# Refining a minibinder against a YqgE/AlgH family protein

The surface covered by this binder combines the edge of a β-strand, a long loop and a short stretch of helix. It belongs to a YqgE/AlgH family protein from Chitinophagaceae, and the binder is a 78-residue miniprotein. All structures and outcomes here come from computation, with no affinity measured.

Target sequence: MQEGSIIISTAMLNDTAFDHAAVIITEHNEKGAMGYVFNKLFPRNFNELVEFKNAVPVPLYEGGPVQTDMLYFMHCRPDLIEGSDIVAKNICVNGDFKKAVQLLNNGTLTVDEVRLFIGYCGWDAGELEAEIEEGSWQLTNAPVDFVFSLEVAAMWNKLHTSYNI

Starting binder: GGLKIILAPSYEEAKEKALEYLKDYENVTFEKKTEDGETYYEVTAEKDGKTDVYRLAKGLPNSKFPPDEWQIIFYDNR

Co-folded model of the target and the binder:
Amino acid sequence: MQEGSIIISTAMLNDTAFDHAAVIITEHNEKGAMGYVFNKLFPRNFNELVEFKNAVPVPLYEGGPVQTDMLYFMHCRPDLIEGSDIVAKNICVNGDFKKAVQLLNNGTLTVDEVRLFIGYCGWDAGELEAEIEEGSWQLTNAPVDFVFSLEVAAMWNKLHTSYNI
Amino acid sequence: GGLKIILAPSYEEAKEKALEYLKDYENVTFEKKTEDGETYYEVTAEKDGKTDVYRLAKGLPNSKFPPDEWQIIFYDNR
């Protein structure tokens, strides 16, 4: 289990906020882990935020319960967007957000190359490993590019049936 | 990293939260503007010789942001 890993919730998390959740892990070290739920739509698009009312409509996602007053930005274009944290090959977090919006508006950056999150998931040291061991989360071998798929309704089932470890 | 979304039920409360967020900035100003009958505030702040400009206005209703609250979003726009 490493940064860039995709995990899915199991039936043990049914009827919780993580019911049929798919999570991309972006940080995993001795201090804990961090990730984003990428298959649960937030009920508003990016251009419904007042600051960005003139931007192209981009879906927002409920990334997790931590810091739900923050917007995080994931993308696969470090060649276009500077200042990102590189998580894995083709997965970057944050960076020059103003540039990203300009590129989205002119079509150079496309909606299937980004994902915008409200909040994130956090685990204290050892906590994610314990949750996997007890069977709350299942590892997958899905490629990291899967995180940018717009087909969110079928995503958990596809990961469960086709990318199960 | 990321962008900070600040919500408050009044302009004065939103201004207070914005000033706390901008505590390491200088020359912070709030200029009232009206566009098509809608009032907003242009917020200007300086840090490291650069000027940032933000919009403080009533936000859109949604289930994750209380409806009719004042909203300001902080990000690097230099």

At the outset, the binder's first strand forms backbone hydrogen bonds with target D69 and L71, and binder K4 makes a salt bridge with D69. Binder L3 and Y75 lie against target F52 and F97. Along the target's loop, binder F65 meets F42 and L49, while binder R55 and Q71 hydrogen-bond to E51 and V50, respectively.

Each candidate adds mutations to the template, the best design so far, and is compared with it. Mutations always refer to the binder.

## K64M, F65Y and N77R

Adding K64M, F65Y and N77R should make binding much weaker, according to the prediction. The candidate has no reliable placement on the target.

All three positions lie in loops. In the template, K64 grazes target P43 and N77 grazes target K98, while F65 rests on target F42 and L49. Tyrosine may bring a hydroxyl into an oily site that cannot satisfy it, but the other mutations could also be responsible.

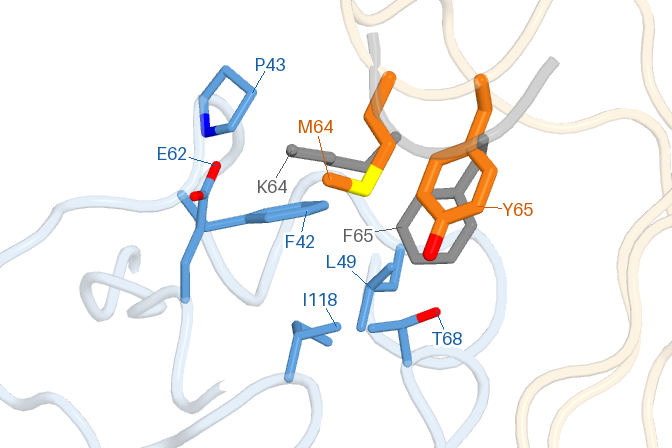
F65Y and K64M near target F42, P43 and L49, with old side chains in gray, new ones in orange and target residues in blue. Dashes in these pictures mark polar contacts in a single prediction; a bond that most other predictions lack is treated as absent in the text.

## I5K and N62Y

What I5K and N62Y do to predicted binding is weaken it sharply. No dependable complex emerges.

Binder N62 is a loop residue without a lasting target contact, whereas I5, in the first strand, pairs its backbone with target D69. Lysine can make the same backbone bond, so any harm at this position presumably comes from replacing a branched, strand-favoring hydrophobe with a flexible charge.

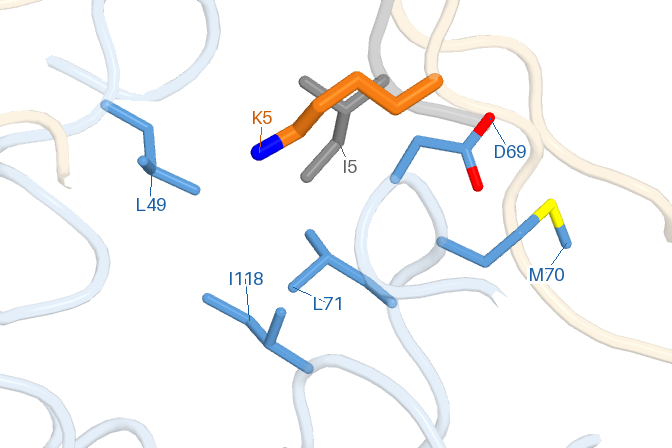
I5K beside target L49, D69, M70 and L71.

## P61L and F65Y

The candidate with P61L and F65Y, assessed against the target, shows a large loss in predicted affinity. Its position on the target is uncertain.

Binder P61 has no persistent target contact, though proline may stiffen the loop that presents F65 to target F42 and L49. F65Y recurs in this loss, which casts suspicion on the hydroxyl without isolating it.

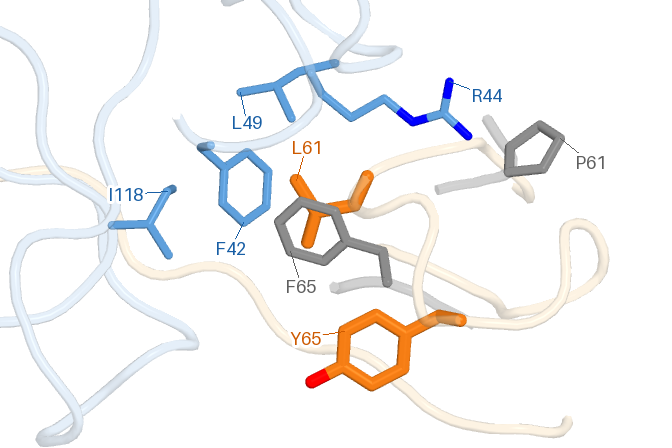
F65Y and P61L, with target F42, R44, L49 and I118.

## N62K, F65E and Y75E

The computed effect of N62K, F65E and Y75E on binding is strongly unfavorable. The model cannot settle on a bound arrangement.

Binder N62 makes no regular contact, but the other mutations replace interface rings with carboxylates. F65 covers target F42 and L49. Y75, in the fifth strand, covers target F52 and F97 and hydrogen-bonds to E51. Burying negative charge against these hydrophobic patches is probably costly.

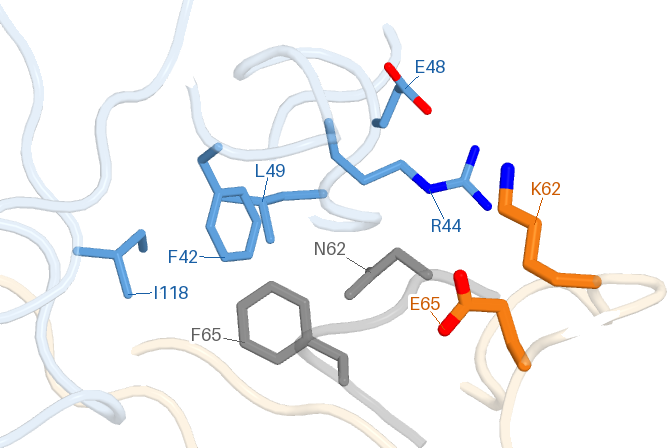
F65E and N62K near target F42, R44, E48 and L49, with the candidate laid onto the template's pose.

## N62D, F65W and I73T

Compared with the template, N62D, F65W and I73T are predicted to enhance affinity.

Binder W65 keeps the contacts with target F42 and L49 and also reaches R44. Its larger ring system plausibly covers more of the patch and suits the flat face of arginine. Position 62 still has no lasting contact. In the fifth strand, T73 only brushes target L49, E51 and F52, which isoleucine pressed against. Elsewhere, binder D76 comes to rest on target M70, and Y75 loses its hydrogen bond to target E51.

Tryptophan is an appealing explanation, but the gain belongs to the set. All three mutations enter the template.

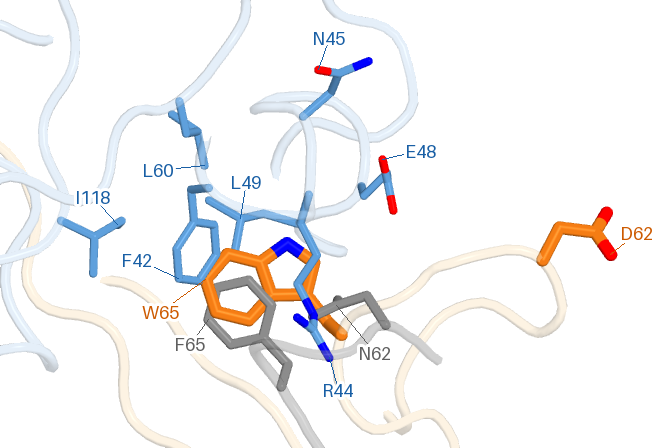
F65W and N62D near target F42, R44, E48 and L49, with the old binder laid onto the new pose.

## Y54T and N77D

Adding Y54T and N77D is expected to make binding tighter.

Binder position 54, in the fourth strand, skims target E51 both before and after. Loop position 77 has no stable contact as either asparagine or aspartate. The contacts do not explain the gain, and both mutations are carried forward.

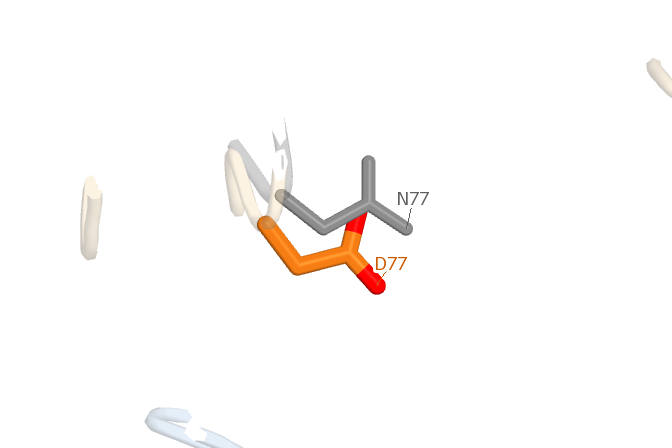
N77D, with no target residue close enough to be drawn.

## E38S and D76N

What E38S and D76N do to predicted binding is leave it about as it is.

Binder position 38, in the third strand, stays out of steady contact. N76, in the fifth, leans on target M70 just as aspartate does, suggesting that this contact needs no charge. Binder E35 gains a salt bridge with target K53, and R55 settles against target E51, with no net benefit. The template stays.

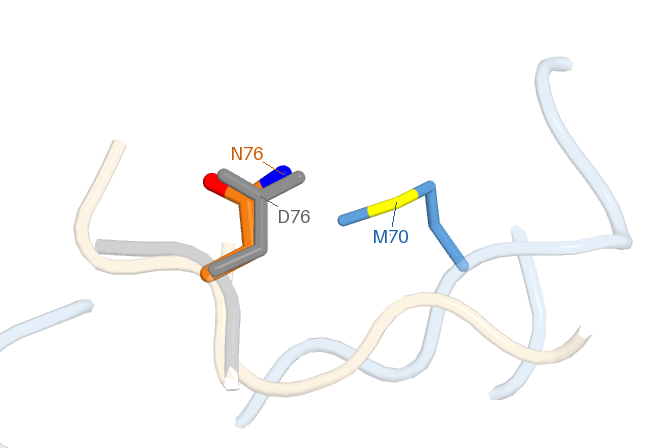
D76N beside target M70.

## T54I and Y75I

The candidate with T54I and Y75I shows a steep drop in computed affinity.

Binder position 54 still only skims target E51. The template's Y75 spans target F52, F97 and K98, whereas isoleucine keeps F97 and K98 but loses F52. Binder D76 also leaves target M70, and the E35 salt bridge to target K53 appears without rescuing the result. A short, branched side chain seems a poor substitute for the broad ring.

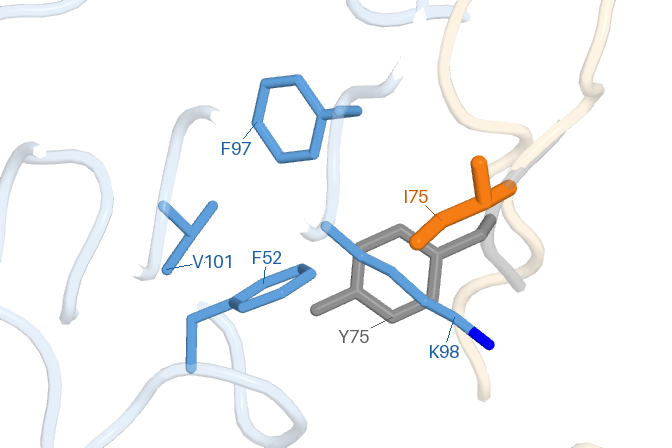
Y75I among target F52, F97, K98 and V101.

## I5Q, L60V and Y75F

The predicted effect of I5Q, L60V and Y75F on binding is heavily unfavorable. The candidate cannot be placed with confidence.

In this template, binder I5 rests on target L49 as well as pairing with D69, and the binder's loop residue L60 lies on target V50 and K53. Glutamine makes the first contact polar, valine shortens the second side chain, and Y75F removes a hydroxyl. Both polar replacements of I5 accompany a lost pose, so this result cannot show whether phenylalanine alone would serve at 75.

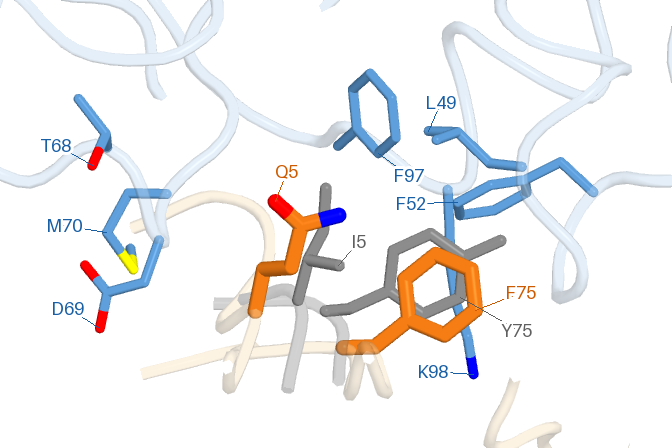
Y75F and I5Q, with target L49, F52, D69, M70, F97 and K98.

## G1L, K4N and R55K

Relative to the template, G1L, K4N and R55K are predicted to reduce affinity greatly.

At the binder's N-terminus, leucine makes only glancing contacts, as glycine does. N4 retains target M70 but loses the salt bridge to D69. In the fourth strand, K55 lies on target V50 and stays near the like-charged K53, giving up arginine's salt bridge and backbone hydrogen bond to E51. Binder T54 gains a hydrogen bond to E51, while D76 leaves M70. The lost charge pairs are a likely cause, though their shares cannot be separated.

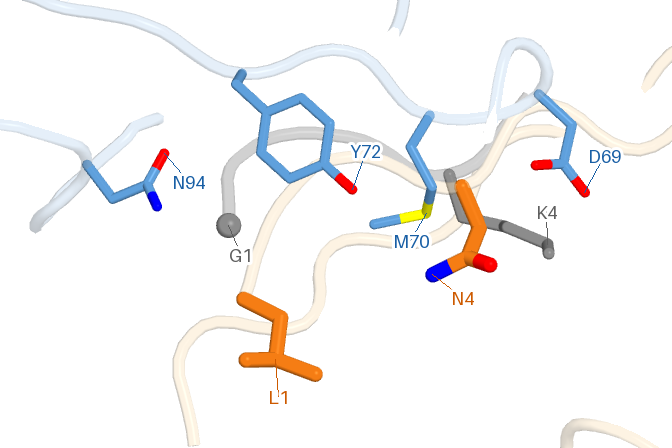
G1L and K4N near target D69, M70, Y72 and N94.

## T54H, W65E and Q71I

Adding T54H, W65E and Q71I is expected to make binding far weaker. No trustworthy pose remains.

Binder T54 is peripheral, but W65 covers target F42, R44, E48 and L49. Glutamate strips away that ring and puts negative charge near E48. In the fifth strand, binder Q71 hydrogen-bonds to the backbone of target V50, which an isoleucine side chain cannot do. Either change could undermine the hold on the target's loop.

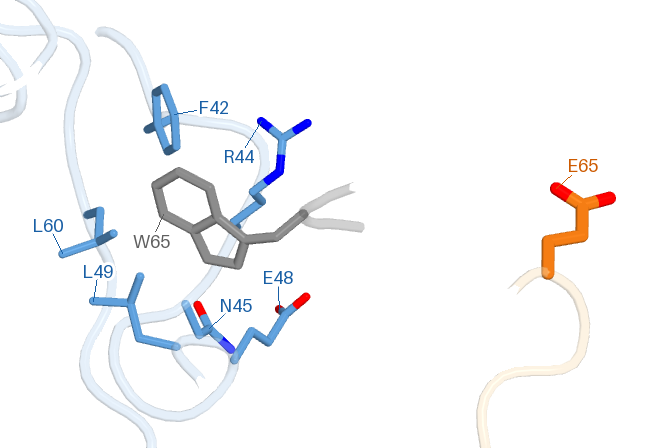
W65E near target F42, R44, E48 and L49, with the candidate laid onto the template's pose.

## T54Q, A57K and L60W

What T54Q, A57K and L60W do to modelled binding is leave it essentially unchanged.

Binder Q54 drifts off target E51. K57, in the fourth strand, keeps alanine's contact with target V50 but brings positive charge near K53. W60 adds target E48 to leucine's contacts with V50 and K53. Meanwhile, binder R55 loses its backbone bond to E51 and moves away from K53. This region may tolerate bulk, or gains and losses may cancel. The template is kept.

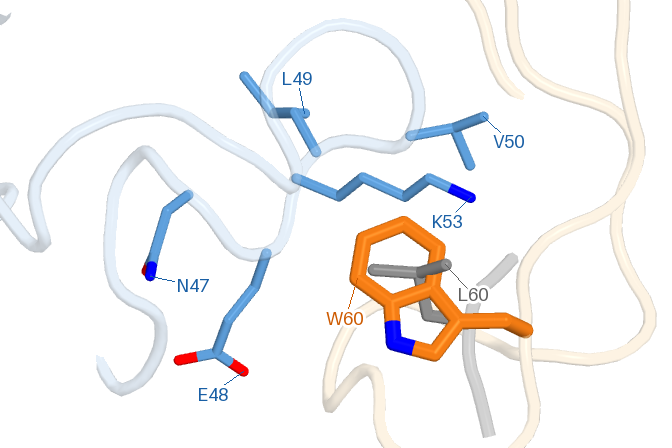
L60W beside target E48, V50 and K53.

## A57T and Y75Q

Set against the target, the candidate with A57T and Y75Q shows a large loss in predicted affinity.

Binder T57 still touches target V50. Q75, however, loses target F52 and only grazes F97 and K98. Binder T73 gains a hydrogen bond to target E51, while R55 loses its backbone bond there and shifts away from K53. Because the previous candidate accommodates lysine at 57 and the same R55 shift, the missing ring is the likelier cause.

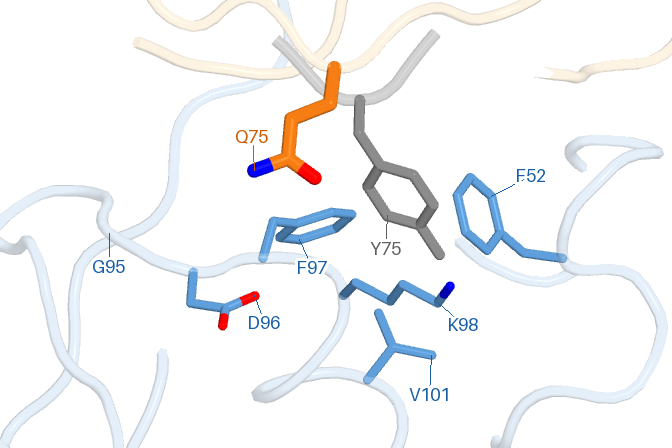
Y75Q near target F52, F97, K98 and V101.

## E38L and L60I

The computed effect of E38L and L60I on binding is negligible.

Binder position 38 again makes no lasting contact. I60 loses target K53 and only brushes V50, and binder R55 moves away from K53. Together with the L60W candidate, this suggests that close packing at binder position 60 is not essential. Neither mutation is retained.

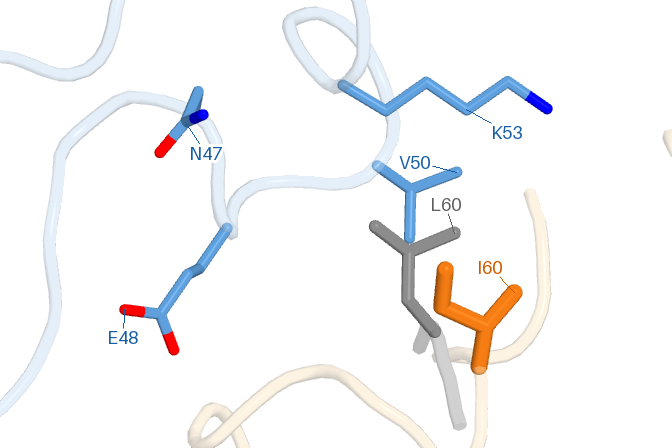
L60I near target E48, V50 and K53.

## K64R and Y75R

Compared with the template, K64R and Y75R are predicted to reduce affinity.

Binder K64 lies against target R44 and makes backbone hydrogen bonds with R44 and E48, all of which arginine trades for a contact with P43. R75 keeps target F97 and forms a salt bridge with E51, but loses F52 and K98. Binder T54 and T73 gain hydrogen bonds to E51, and E35 pairs with target K53, while R55 loses its backbone bond and D76 leaves M70. The new polar contacts apparently cannot repay these losses.

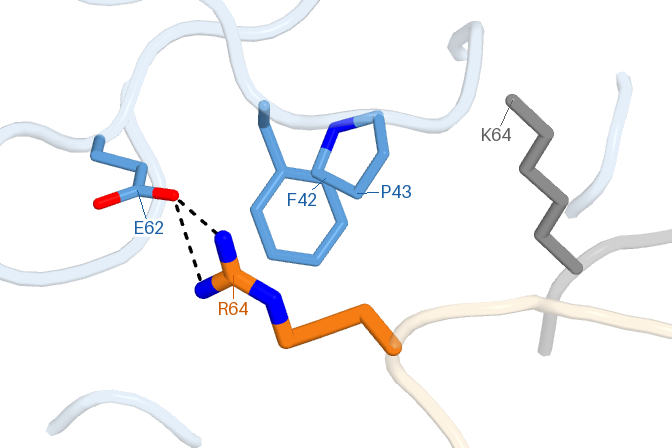
K64R near target F42, P43 and E62, with the old binder laid onto the new pose.

## E38R and Y75L

Adding E38R and Y75L should weaken binding, by the model's estimate.

Binder R38 has no steady target partner, and L75 touches the same target residues as tyrosine: F52, F97 and K98. Binder E35 pairs with target K53 and W65 hydrogen-bonds to the backbone of target N45, but D76 leaves M70. The contacts explain this loss only in part. Since position 38 tolerates other changes, leucine may simply fit the aromatic patch less well than a flat ring.

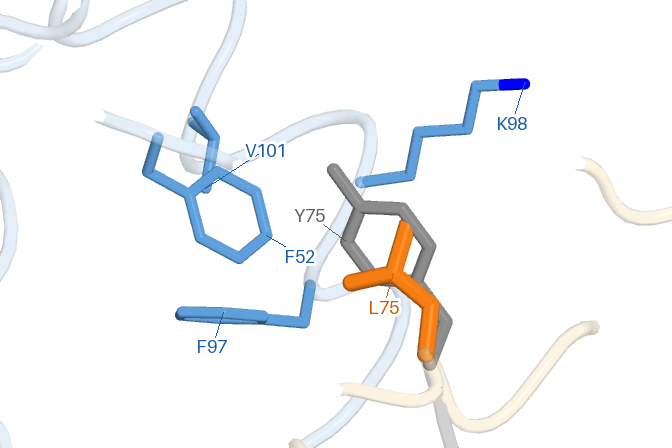
Y75L among target F52, F97, K98 and V101.

## The resulting design

The best design carries N62D, F65W and I73T together with Y54T and N77D. It is predicted to bind far better than the starting binder, and its modelled interface is confident.

Final binder: GGLKIILAPSYEEAKEKALEYLKDYENVTFEKKTEDGETYYEVTAEKDGKTDVTRLAKGLPDSKWPPDEWQITFYDDR

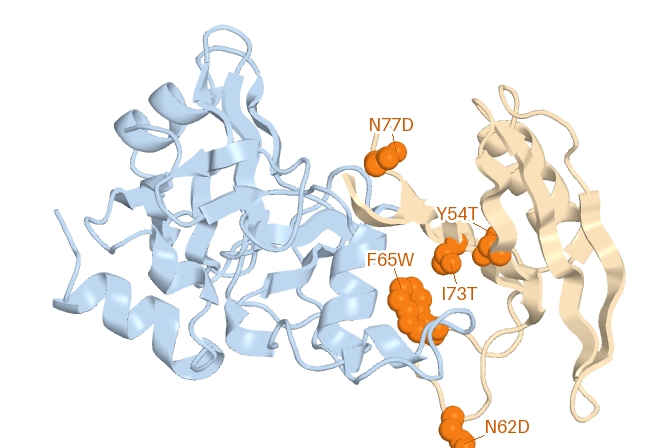
The final complex, with the target in pale blue, the binder in pale orange and side chains that differ from the start as orange spheres.

## What this target wants from a binder

Because the mutations come in groups, preferences at single positions are inferences. The predictions favor a first strand that pairs with target D69 and L71, with hydrophobic side chains at binder L3 and I5 and a positive charge at K4 facing D69.

They also favor two aromatic anchors: tryptophan at binder 65, over target F42, R44 and L49, and tyrosine at binder 75, across target F52, F97 and K98. Every candidate that replaces Y75 fares worse. Along the target's loop, the favored design keeps binder R55 for its salt bridge to E51, Q71 for its hydrogen bond to the V50 backbone, and K64 against R44. Binder positions 38, 57, 60 and 76 appear more forgiving.

The predictions argue against polar residues at binder 5, tyrosine or glutamate at 65, and trading the ring at 75 for an aliphatic, polar or charged side chain. Extra hydrogen bonds and salt bridges around target E51 and K53 do not appear to make up for a weakened anchor.